Substitutions in a minibinder designed against a helix-turn-helix domain protein

The target is a helix-turn-helix domain protein from Flavobacteriaceae.

Target sequence: MKSEIQLSVINIIRELRNDNDLSQAGFADIIGVSYGMIGNIESTKFSHKYTIEQLQKATQFFSFPFERLFMSELEASKNKREVIDLLIERIKIYDR

Starting binder sequence: MSKKAADKLKSIRKSYKGINKFPKDEDDILDDIIKILSALLFFISQRPENKKDREEQKKEFRKNLKVLKKILKNAPKESKKKKKKKKKKKKK

The two are predicted to dock like this:
Amino acid sequence: MKSEIQLSVINIIRELRNDNDLSQAGFADIIGVSYGMIGNIESTKFSHKYTIEQLQKATQFFSFPFERLFMSELEASKNKREVIDLLIERIKIYDR
Amino acid sequence: MSKKAADKLKSIRKSYKGINKFPKDEDDILDDIIKILSALLFFISQRPENKKDREEQKKEFRKNLKVLKKILKNAPKESKKKKKKKKKKKKK
């Protein structure tokens, strides 16, 4: 089972892939994984997930700010100290 | 082999400890903090299955947050120098 953050990241990358008219295989080629890997990552049946290196390659390819993987467009558009407060709040969820 | 998240958190903390040792523009410091916090969030969300590793991860995570909060509080808010670079074109 994937965590909420992992699922959110996967959905964001899927949207970016679709917005750029990339198949799963075409995207797999771009970030250097096997052609079946994107399908496994995007499937609810498997526990496959992106590594941080794969996310860095993907966001770089799409010119997408890395922090946008972890917050909405509206949240990311706030001033930077507010963005930092939001990230800290989300990180605290794992500090229970 | 089960050391992973805690070791990564230590490595990340070392890479940014002292980030405001020298004055930087506030925007630059905030950008760095945002990138570092995003990386921390990604790594902490990959909770280890081993309870011992999870406790070690939480300990290192709290150390990271403490250091980053201090960097944020000490970030220069003003007093950055105006960088006016006059371009002089040399003609022959």

All structures and effects on binding described here are computed, not measured, and may be mistaken.

The first candidate carries L37R + K77V, and predicted affinity falls sharply relative to the starting design. Binder Leu37, in helix 2, normally rests against target Ile84, Leu87, Ile88 and Ile91, whereas Lys77 lies in a loop with no persistent contact. The candidate cannot be placed reliably on the target. Burying a charge among aliphatic side chains is the likely problem, although the substitutions are not separated.

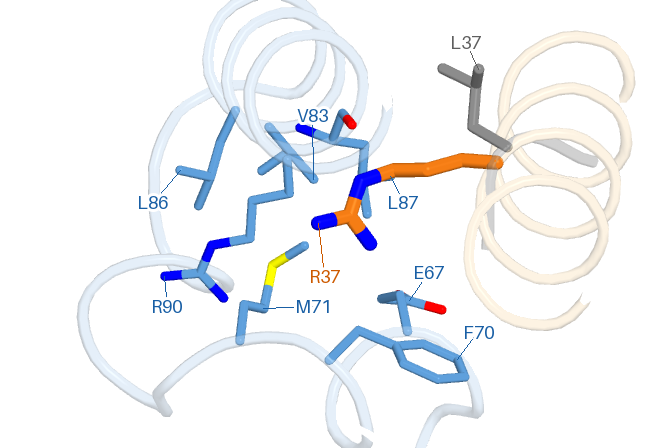
L37R laid onto the earlier design's pose near target Phe70, Val83, Leu87 and Arg90, with the old side chain gray, the new one orange and target residues blue. The close-ups each come from a single predicted structure, whose polar contacts are dashed; the text goes by what most predictions agree on, which may be fewer bonds.

With L37Y + L41W + F42R, predicted affinity drops far below that of the starting design. All three positions lie in binder helix 2: Leu41 normally meets target Ile5, Phe70, Arg90, Ile91 and Tyr94, and Phe42 meets target Ile52, Leu55 and Phe70. No dependable binding geometry emerges. Larger rings at 37 and 41, a charge at 42, or both could disrupt this largely nonpolar contact.

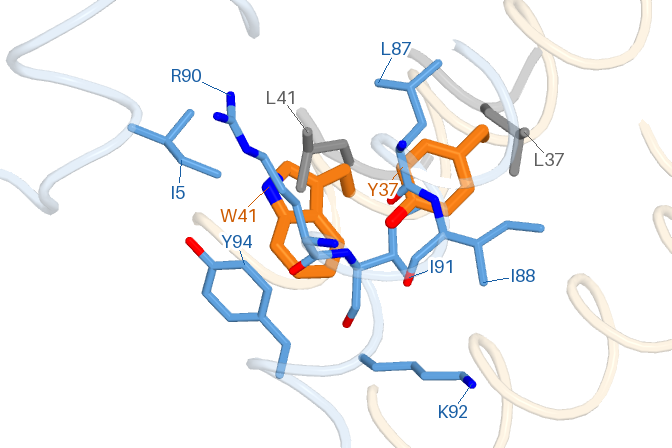
L41W and L37Y laid onto the earlier design's pose, with target Ile5, Leu87, Ile88, Ile91 and Tyr94.

L37W + S38F + R62N also lowers predicted affinity greatly and leaves the binding mode uncertain. The small binder Ser38 sits against target Phe66, Glu67 and Phe70, so aromatic rings at both 37 and 38 may not fit. Asparagine at 62, in binder helix 3, also cannot keep the arginine's salt bridge to target Asp95. The starting design remains the incumbent.

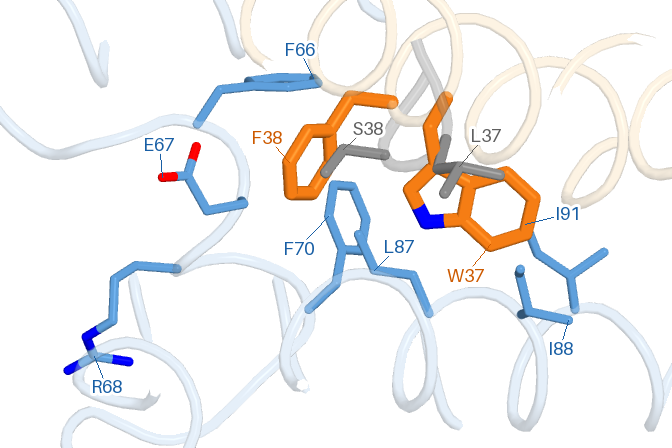
L37W and S38F laid onto the earlier design's pose, with target Phe66, Glu67, Phe70, Leu87 and Ile91.

For S45A + R47L + L65F, predicted affinity rises, and this candidate becomes the incumbent. Binder Ala45 keeps the serine's contacts with target Ile5 and Tyr94, while Leu47, in the following loop, gives up the arginine's contact with that tyrosine. In helix 3, Phe65 reaches target Ile88 as well as Ile91. Binder Phe42 gains target Ile5 and Val9, and binder Gln46 gains Ile5, though the salt bridge from binder Glu26 to target Arg81 is lost. A helix-favoring alanine and a larger hydrophobe plausibly improve the fit, but neither can be credited alone.

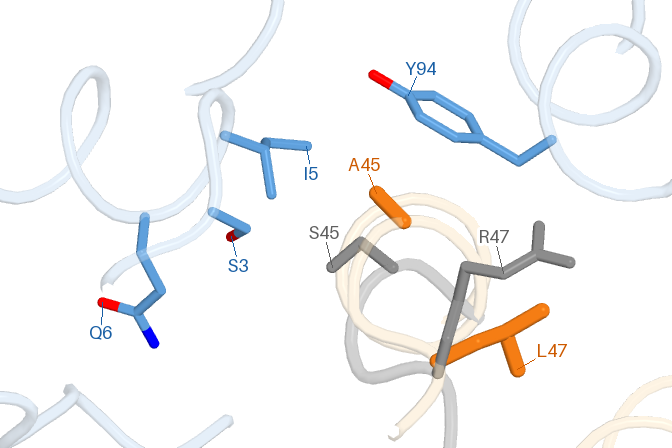
S45A and R47L, with target Ser3, Ile5, Gln6 and Tyr94.

L37I leaves predicted affinity essentially unchanged, and the incumbent stays. The binder's isoleucine keeps target Leu87, Ile88 and Ile91 but no longer reaches Ile84. This patch appears to tolerate a different aliphatic shape of the same size.

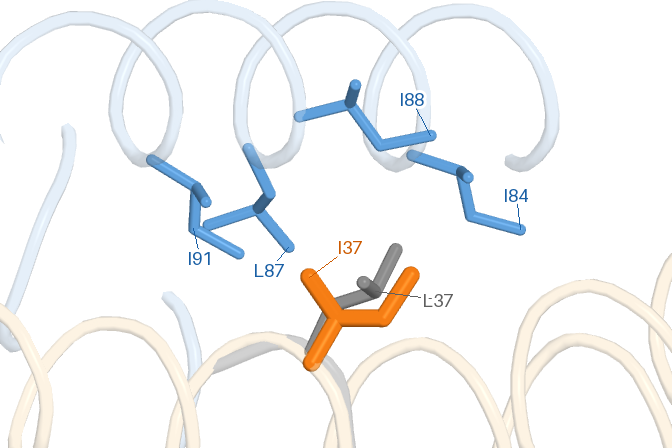
L37I, with target Ile84, Leu87, Ile88 and Ile91.

Q46D + K58L raises predicted affinity, and both substitutions are carried forward. Binder Gln46, in the loop after helix 2, contacts target Ile5 and hydrogen-bonds to Gln6. Aspartate preserves both interactions, fits closely against Gln6, and adds a hydrogen bond to target Ser3 and a salt bridge to target Lys49. Binder Leu58 only grazes target Asp95, where the lysine had no lasting contact. Elsewhere, the bridge from binder Glu26 to target Arg81 returns and binder Ala39 loses target Ile52. The carboxylate's polar network is the likelier source of the gain, although it is not tested alone.

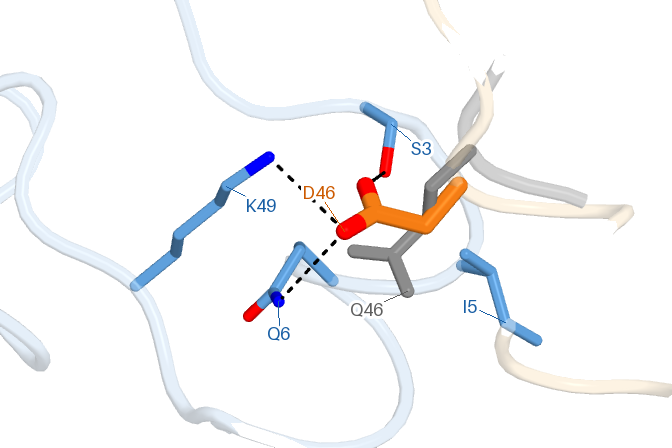
Q46D, with target Ser3, Ile5, Gln6 and Lys49.

With K35F, predicted affinity rises, making this the new incumbent. The lysine in binder helix 2 only brushes target Phe66, whereas phenylalanine lies against both Phe66 and Gln56. Binder Ala39 regains target Ile52, while binder Ser38 loses target Glu67. The gain belongs to this single substitution, probably because a ring covers the aromatic edge of the site better than a flexible, charged chain.

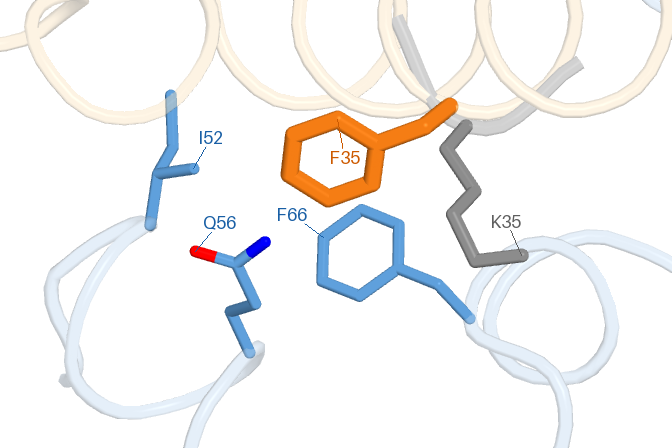
K35F, with target Ile52, Gln56 and Phe66.

Predicted affinity falls steeply for E26D + F61L + A75I. The shorter binder Asp26 loses the salt bridge to target Arg81, and Leu61, in helix 3, loses the phenylalanine's contacts with target Ile91 and Asp95. The backbone of binder Ile75 gains a hydrogen bond to Arg81, but binder Asp46 lets go of target Gln6. Reduced reach at 26 and 61 could explain the loss, with their shares unresolved.

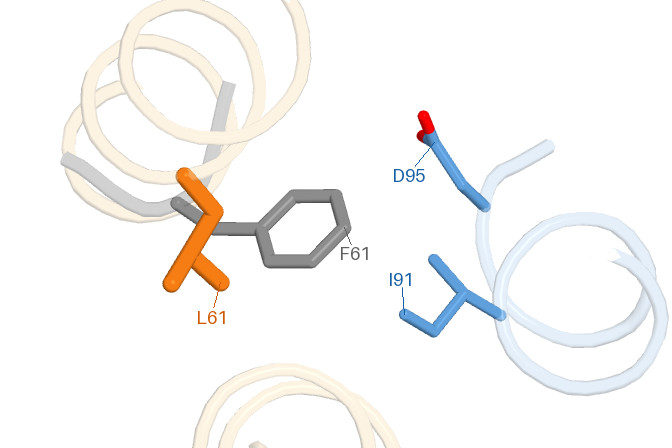
F61L, with target Ile91 and Asp95.

F42Y lowers predicted affinity. In the incumbent, binder Phe42 fills a pocket lined by target Ile5, Gln6, Val9, Ile52, Leu55 and Phe70. Tyrosine adds hydrogen bonds to target Gln6 and the backbone of Tyr50 but loses Ile5. Nearby, binder Asp46 leaves target Ser3 and Ile5 and makes closer contact with Lys49. Accommodating the hydroxyl seems to cost more, in burial and in disturbance of these neighbors, than its hydrogen bonds return.

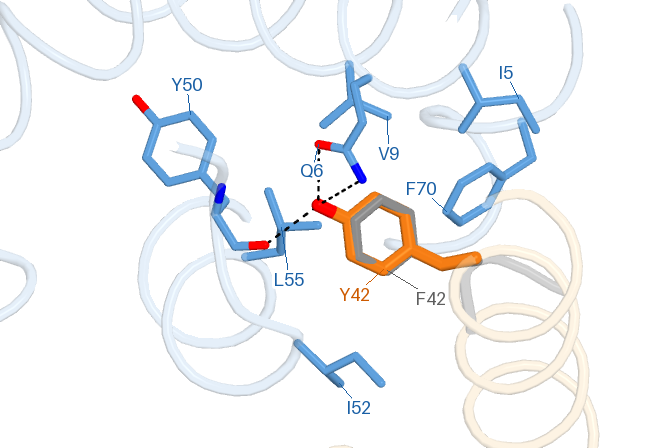
F42Y, with target Ile5, Gln6, Val9, Tyr50, Ile52, Leu55 and Phe70.

P76E makes no appreciable difference to predicted affinity and is not retained. Neither proline nor glutamate at this binder loop position engages the target consistently, so the added charge has no evident partner.

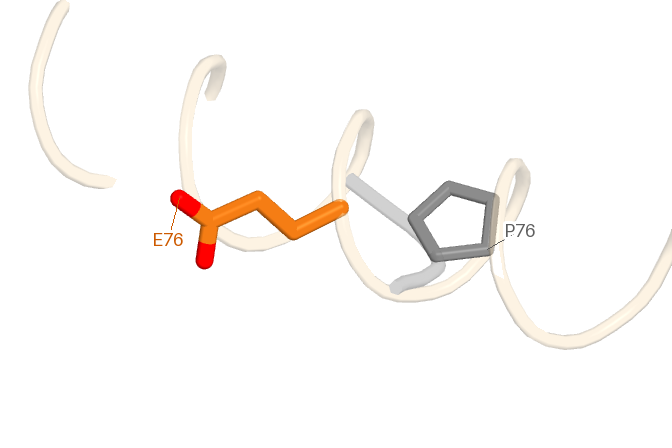
P76E, with no target residue near enough to be drawn.

I44A brings a large fall in predicted affinity. The alanine in binder helix 2 still touches target Tyr94, as isoleucine does, while binder Asp46 loses its close fit against target Gln6. These contacts do not explain so large an effect. The bulkier isoleucine may cover the tyrosine more fully or support the binder's own helix packing.

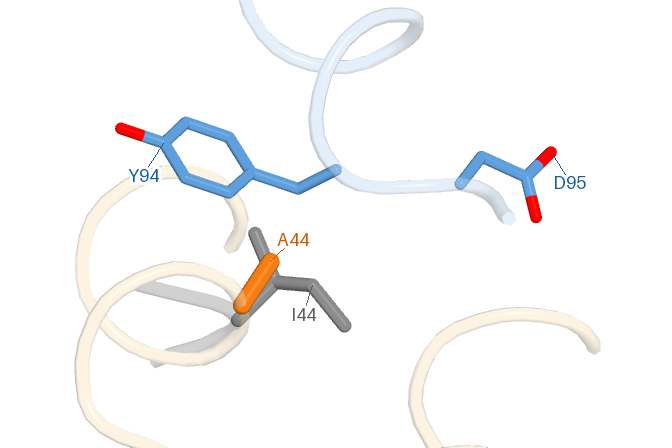
I44A, with target Tyr94 and Asp95.

For D27K + F42Y, predicted affinity falls far below the incumbent's. Binder Tyr42 hydrogen-bonds to the target Tyr50 backbone, and binder Asp46 again loses target Ser3 and Ile5. Binder Lys27 gives up the aspartate's marginal contact with target Lys80, which gains a salt bridge to binder Asp28. The fall exceeds that with F42Y alone, perhaps because a positive charge is unwelcome near Lys80.

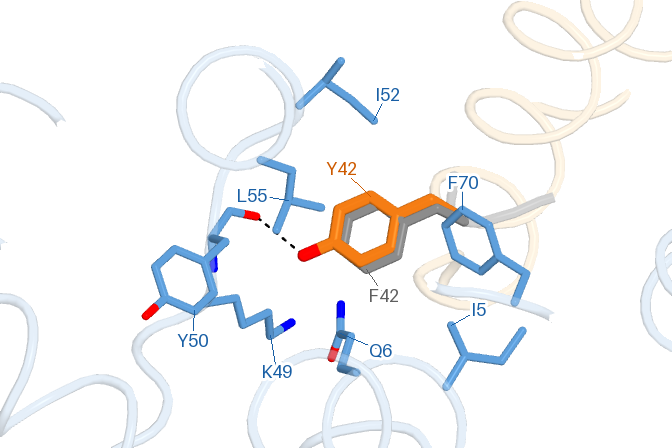
F42Y, with target Ile5, Gln6, Lys49, Tyr50, Ile52, Leu55 and Phe70.

The combination I33T + F42Y + L68I reduces predicted affinity severely. Binder Thr33 still meets target Ile84, but with a smaller, more polar side chain, and position 68 in binder helix 3 stays out of the interface. Tyr42 brings the same losses at binder Asp46 as it does alone. The further cost could reflect poorer coverage of Ile84 or altered packing within the binder.

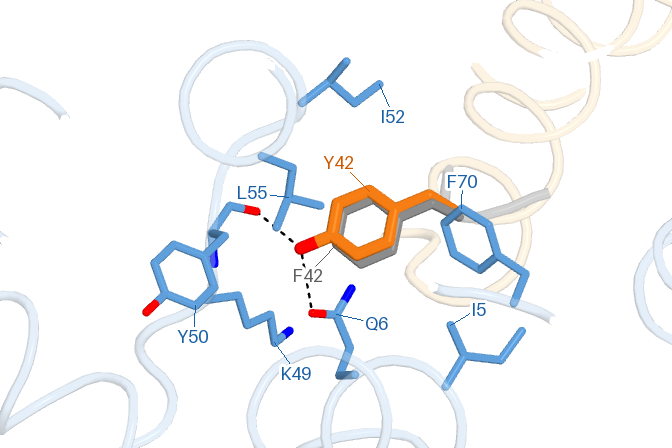
F42Y, with target Ile5, Gln6, Lys49, Tyr50, Ile52, Leu55 and Phe70.

With F42Y + F65L, predicted affinity falls. Returning binder position 65 to leucine removes its contact with target Ile91, and binder Phe61 loses target Asp95. Binder Tyr42 and Asp46 both lose target Ile5. The decline is broadly like that with F42Y alone, so it does not establish how much Phe65 contributes.

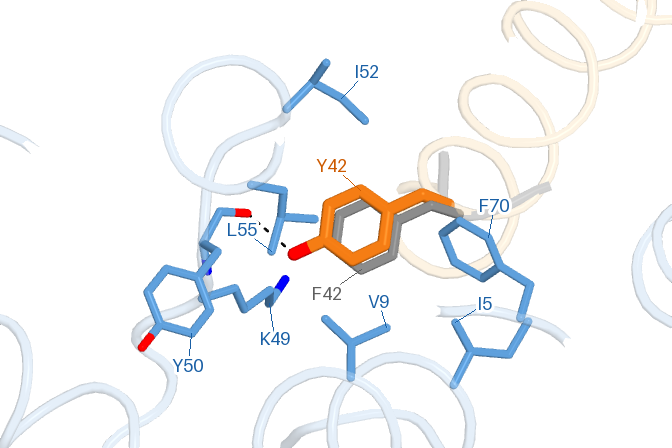
F42Y, with target Ile5, Val9, Lys49, Tyr50, Ile52, Leu55 and Phe70.

F42Y + E49D + F65L produces a steep decline in predicted affinity. Binder Leu65 makes only glancing contact with target Ile88, binder Ala39 loses target Ile52, and binder Asp46 loses target Ser3 and Ile5. The only difference from the preceding candidate is at binder loop position 49, where neither acidic residue holds a contact with the target. Any effect of that substitution is presumably indirect.

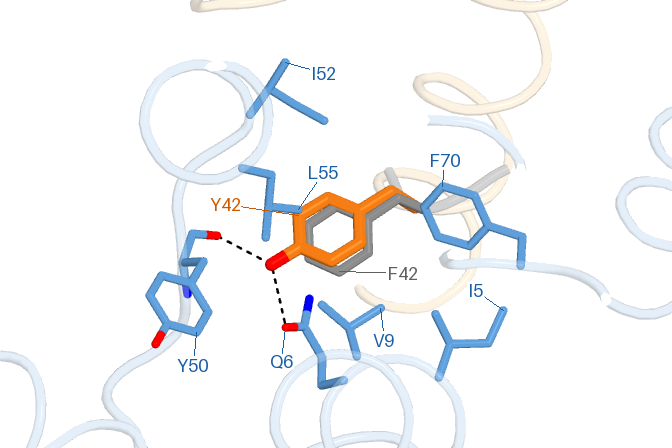
F42Y, with target Ile5, Gln6, Val9, Tyr50, Ile52, Leu55 and Phe70.

Pairing F42Y + I44A lowers predicted affinity by a wide margin. Binder Ala44 remains against target Tyr94, and Tyr42 bonds to the target Tyr50 backbone but loses Ile5 and Gln6. Binder Asp46 also loosens from target Ser3, Ile5 and Gln6. Each substitution is unfavorable alone, and neither rescues the other.

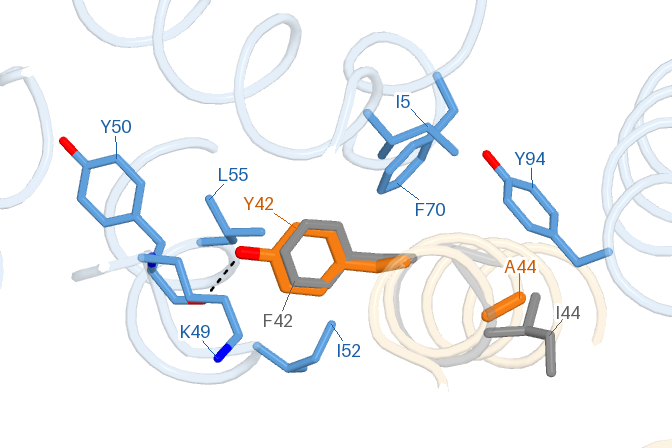
F42Y and I44A, with target Ile5, Tyr50, Ile52, Leu55, Phe70 and Tyr94.

Predicted affinity falls with F42Y + E60L. Position 60 in binder helix 3 has no stable target contact as either residue, so the tyrosine probably accounts for the result. Binder Asp46 keeps its hydrogen bond to target Ser3 here, which suggests that losing this bond is not the whole explanation. The feature shared by the Tyr42 candidates is that binder residues 42 and 46 both part from target Ile5 as the tyrosine bonds to the target Tyr50 backbone.

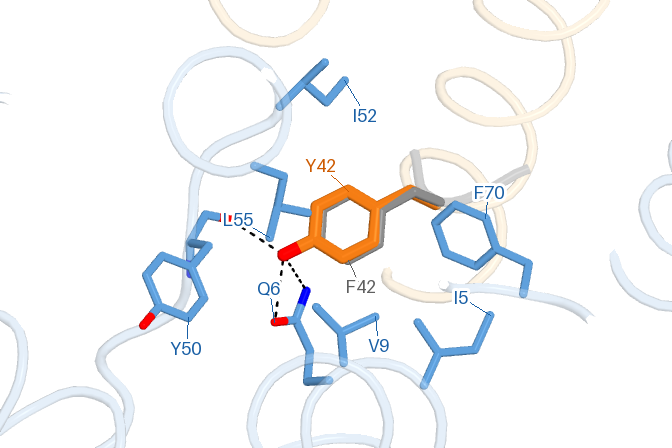
F42Y, with target Ile5, Gln6, Val9, Tyr50, Ile52, Leu55 and Phe70.

S11Y + I34Q lowers predicted affinity. In binder helix 1, Tyr11 trades the serine's hydrogen bond to the target Glu53 backbone for contacts with Ile52, Glu53 and Gln56, including a hydrogen bond to the last. In helix 2, Gln34 retains the isoleucine's contacts with target Lys80, Val83 and Ile84, but hydrogen-bonds to Glu67 instead of nestling against it. An amide beside valine and isoleucine may be costly to bury, although a penalty from Tyr11 cannot be excluded.

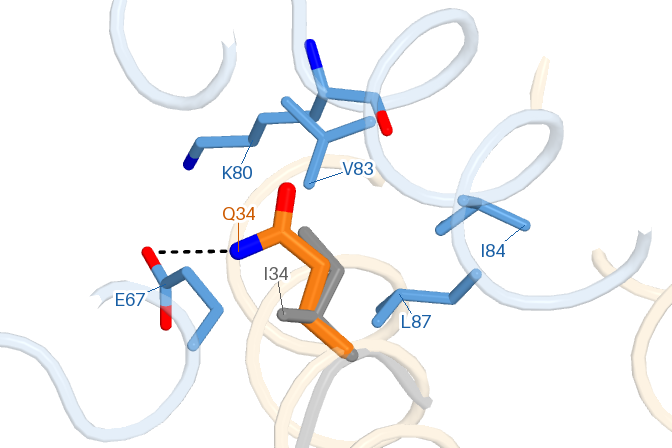
I34Q, with target Glu67, Lys80, Val83, Ile84 and Leu87.

With F42M + A45S, predicted affinity falls markedly. Binder Met42 keeps target Gln6, Leu55 and Phe70 but loses Ile5, Val9 and Ile52. Binder Ser45 has the same partners as alanine, target Ile5 and Tyr94, while binder Asp46 loses Ile5 and its hydrogen bonds to target Ser3 and Gln6. Methionine probably fills the pocket less well than phenylalanine, and the restored serine may add to the loss.

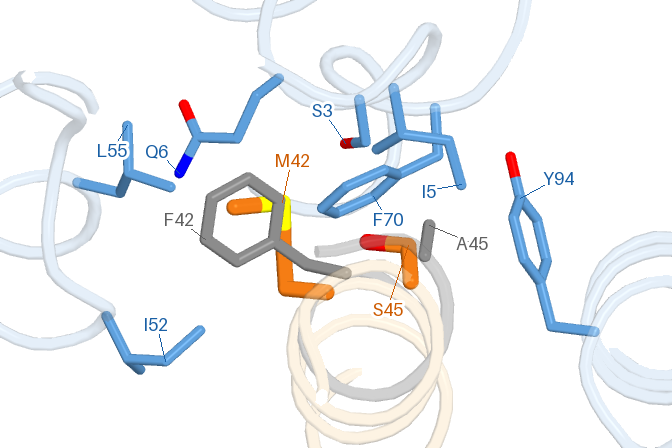
F42M and A45S, with target Ser3, Ile5, Gln6, Ile52, Leu55, Phe70 and Tyr94.

The best design overall is the incumbent established by K35F, which carries K35F + S45A + Q46D + R47L + K58L + L65F. Its predicted affinity is far above that of the starting design, and its interface is modelled with confidence.

Final binder sequence: MSKKAADKLKSIRKSYKGINKFPKDEDDILDDIIFILSALLFFIADLPENKKDREEQLKEFRKNFKVLKKILKNAPKESKKKKKKKKKKKKK

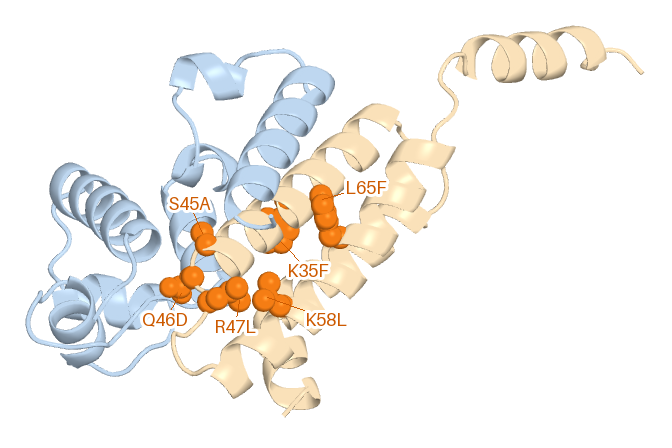
The whole final complex, with the target pale blue, the binder pale orange and side chains that differ from the start as orange spheres.

The predictions favor a binder that presents a largely hydrophobic face of helix 2 to this target. Binder Leu30, Ile33 and Ile34 cover the region around target Ile84, and position 37 suits leucine or isoleucine against target Leu87, Ile88 and Ile91. Binder Leu41 and Ile44 meet target Tyr94, with small residues at 38 and 45 in the close-fitting spots nearby. Phenylalanine is preferred at 42, in the pocket formed by target Ile5, Val9, Ile52, Leu55 and Phe70, and at 35, against target Gln56 and Phe66. From helix 3, binder Phe61 and Phe65 add coverage of target Ile91, though their individual value is less certain.

Around this core, the favored design pairs charges with complementary partners: binder Asp46 with target Lys49 and the neighboring Ser3 and Gln6, binder Glu26 with target Arg81, binder Asp31 with target Lys80, and binder Arg62 with target Asp95. The predictions argue most directly against tyrosine at 42 and against trimming Ile44 to alanine. On the weaker evidence of combined substitutions, they also disfavor charged or bulky aromatic residues at 37, larger rings at 38 and 41, arginine or methionine at 42, polar residues at 33 and 34, shorter side chains at 26 and 61, and a positive charge at 27. New hydrogen bonds do not appear to repay the loss of a good nonpolar fit.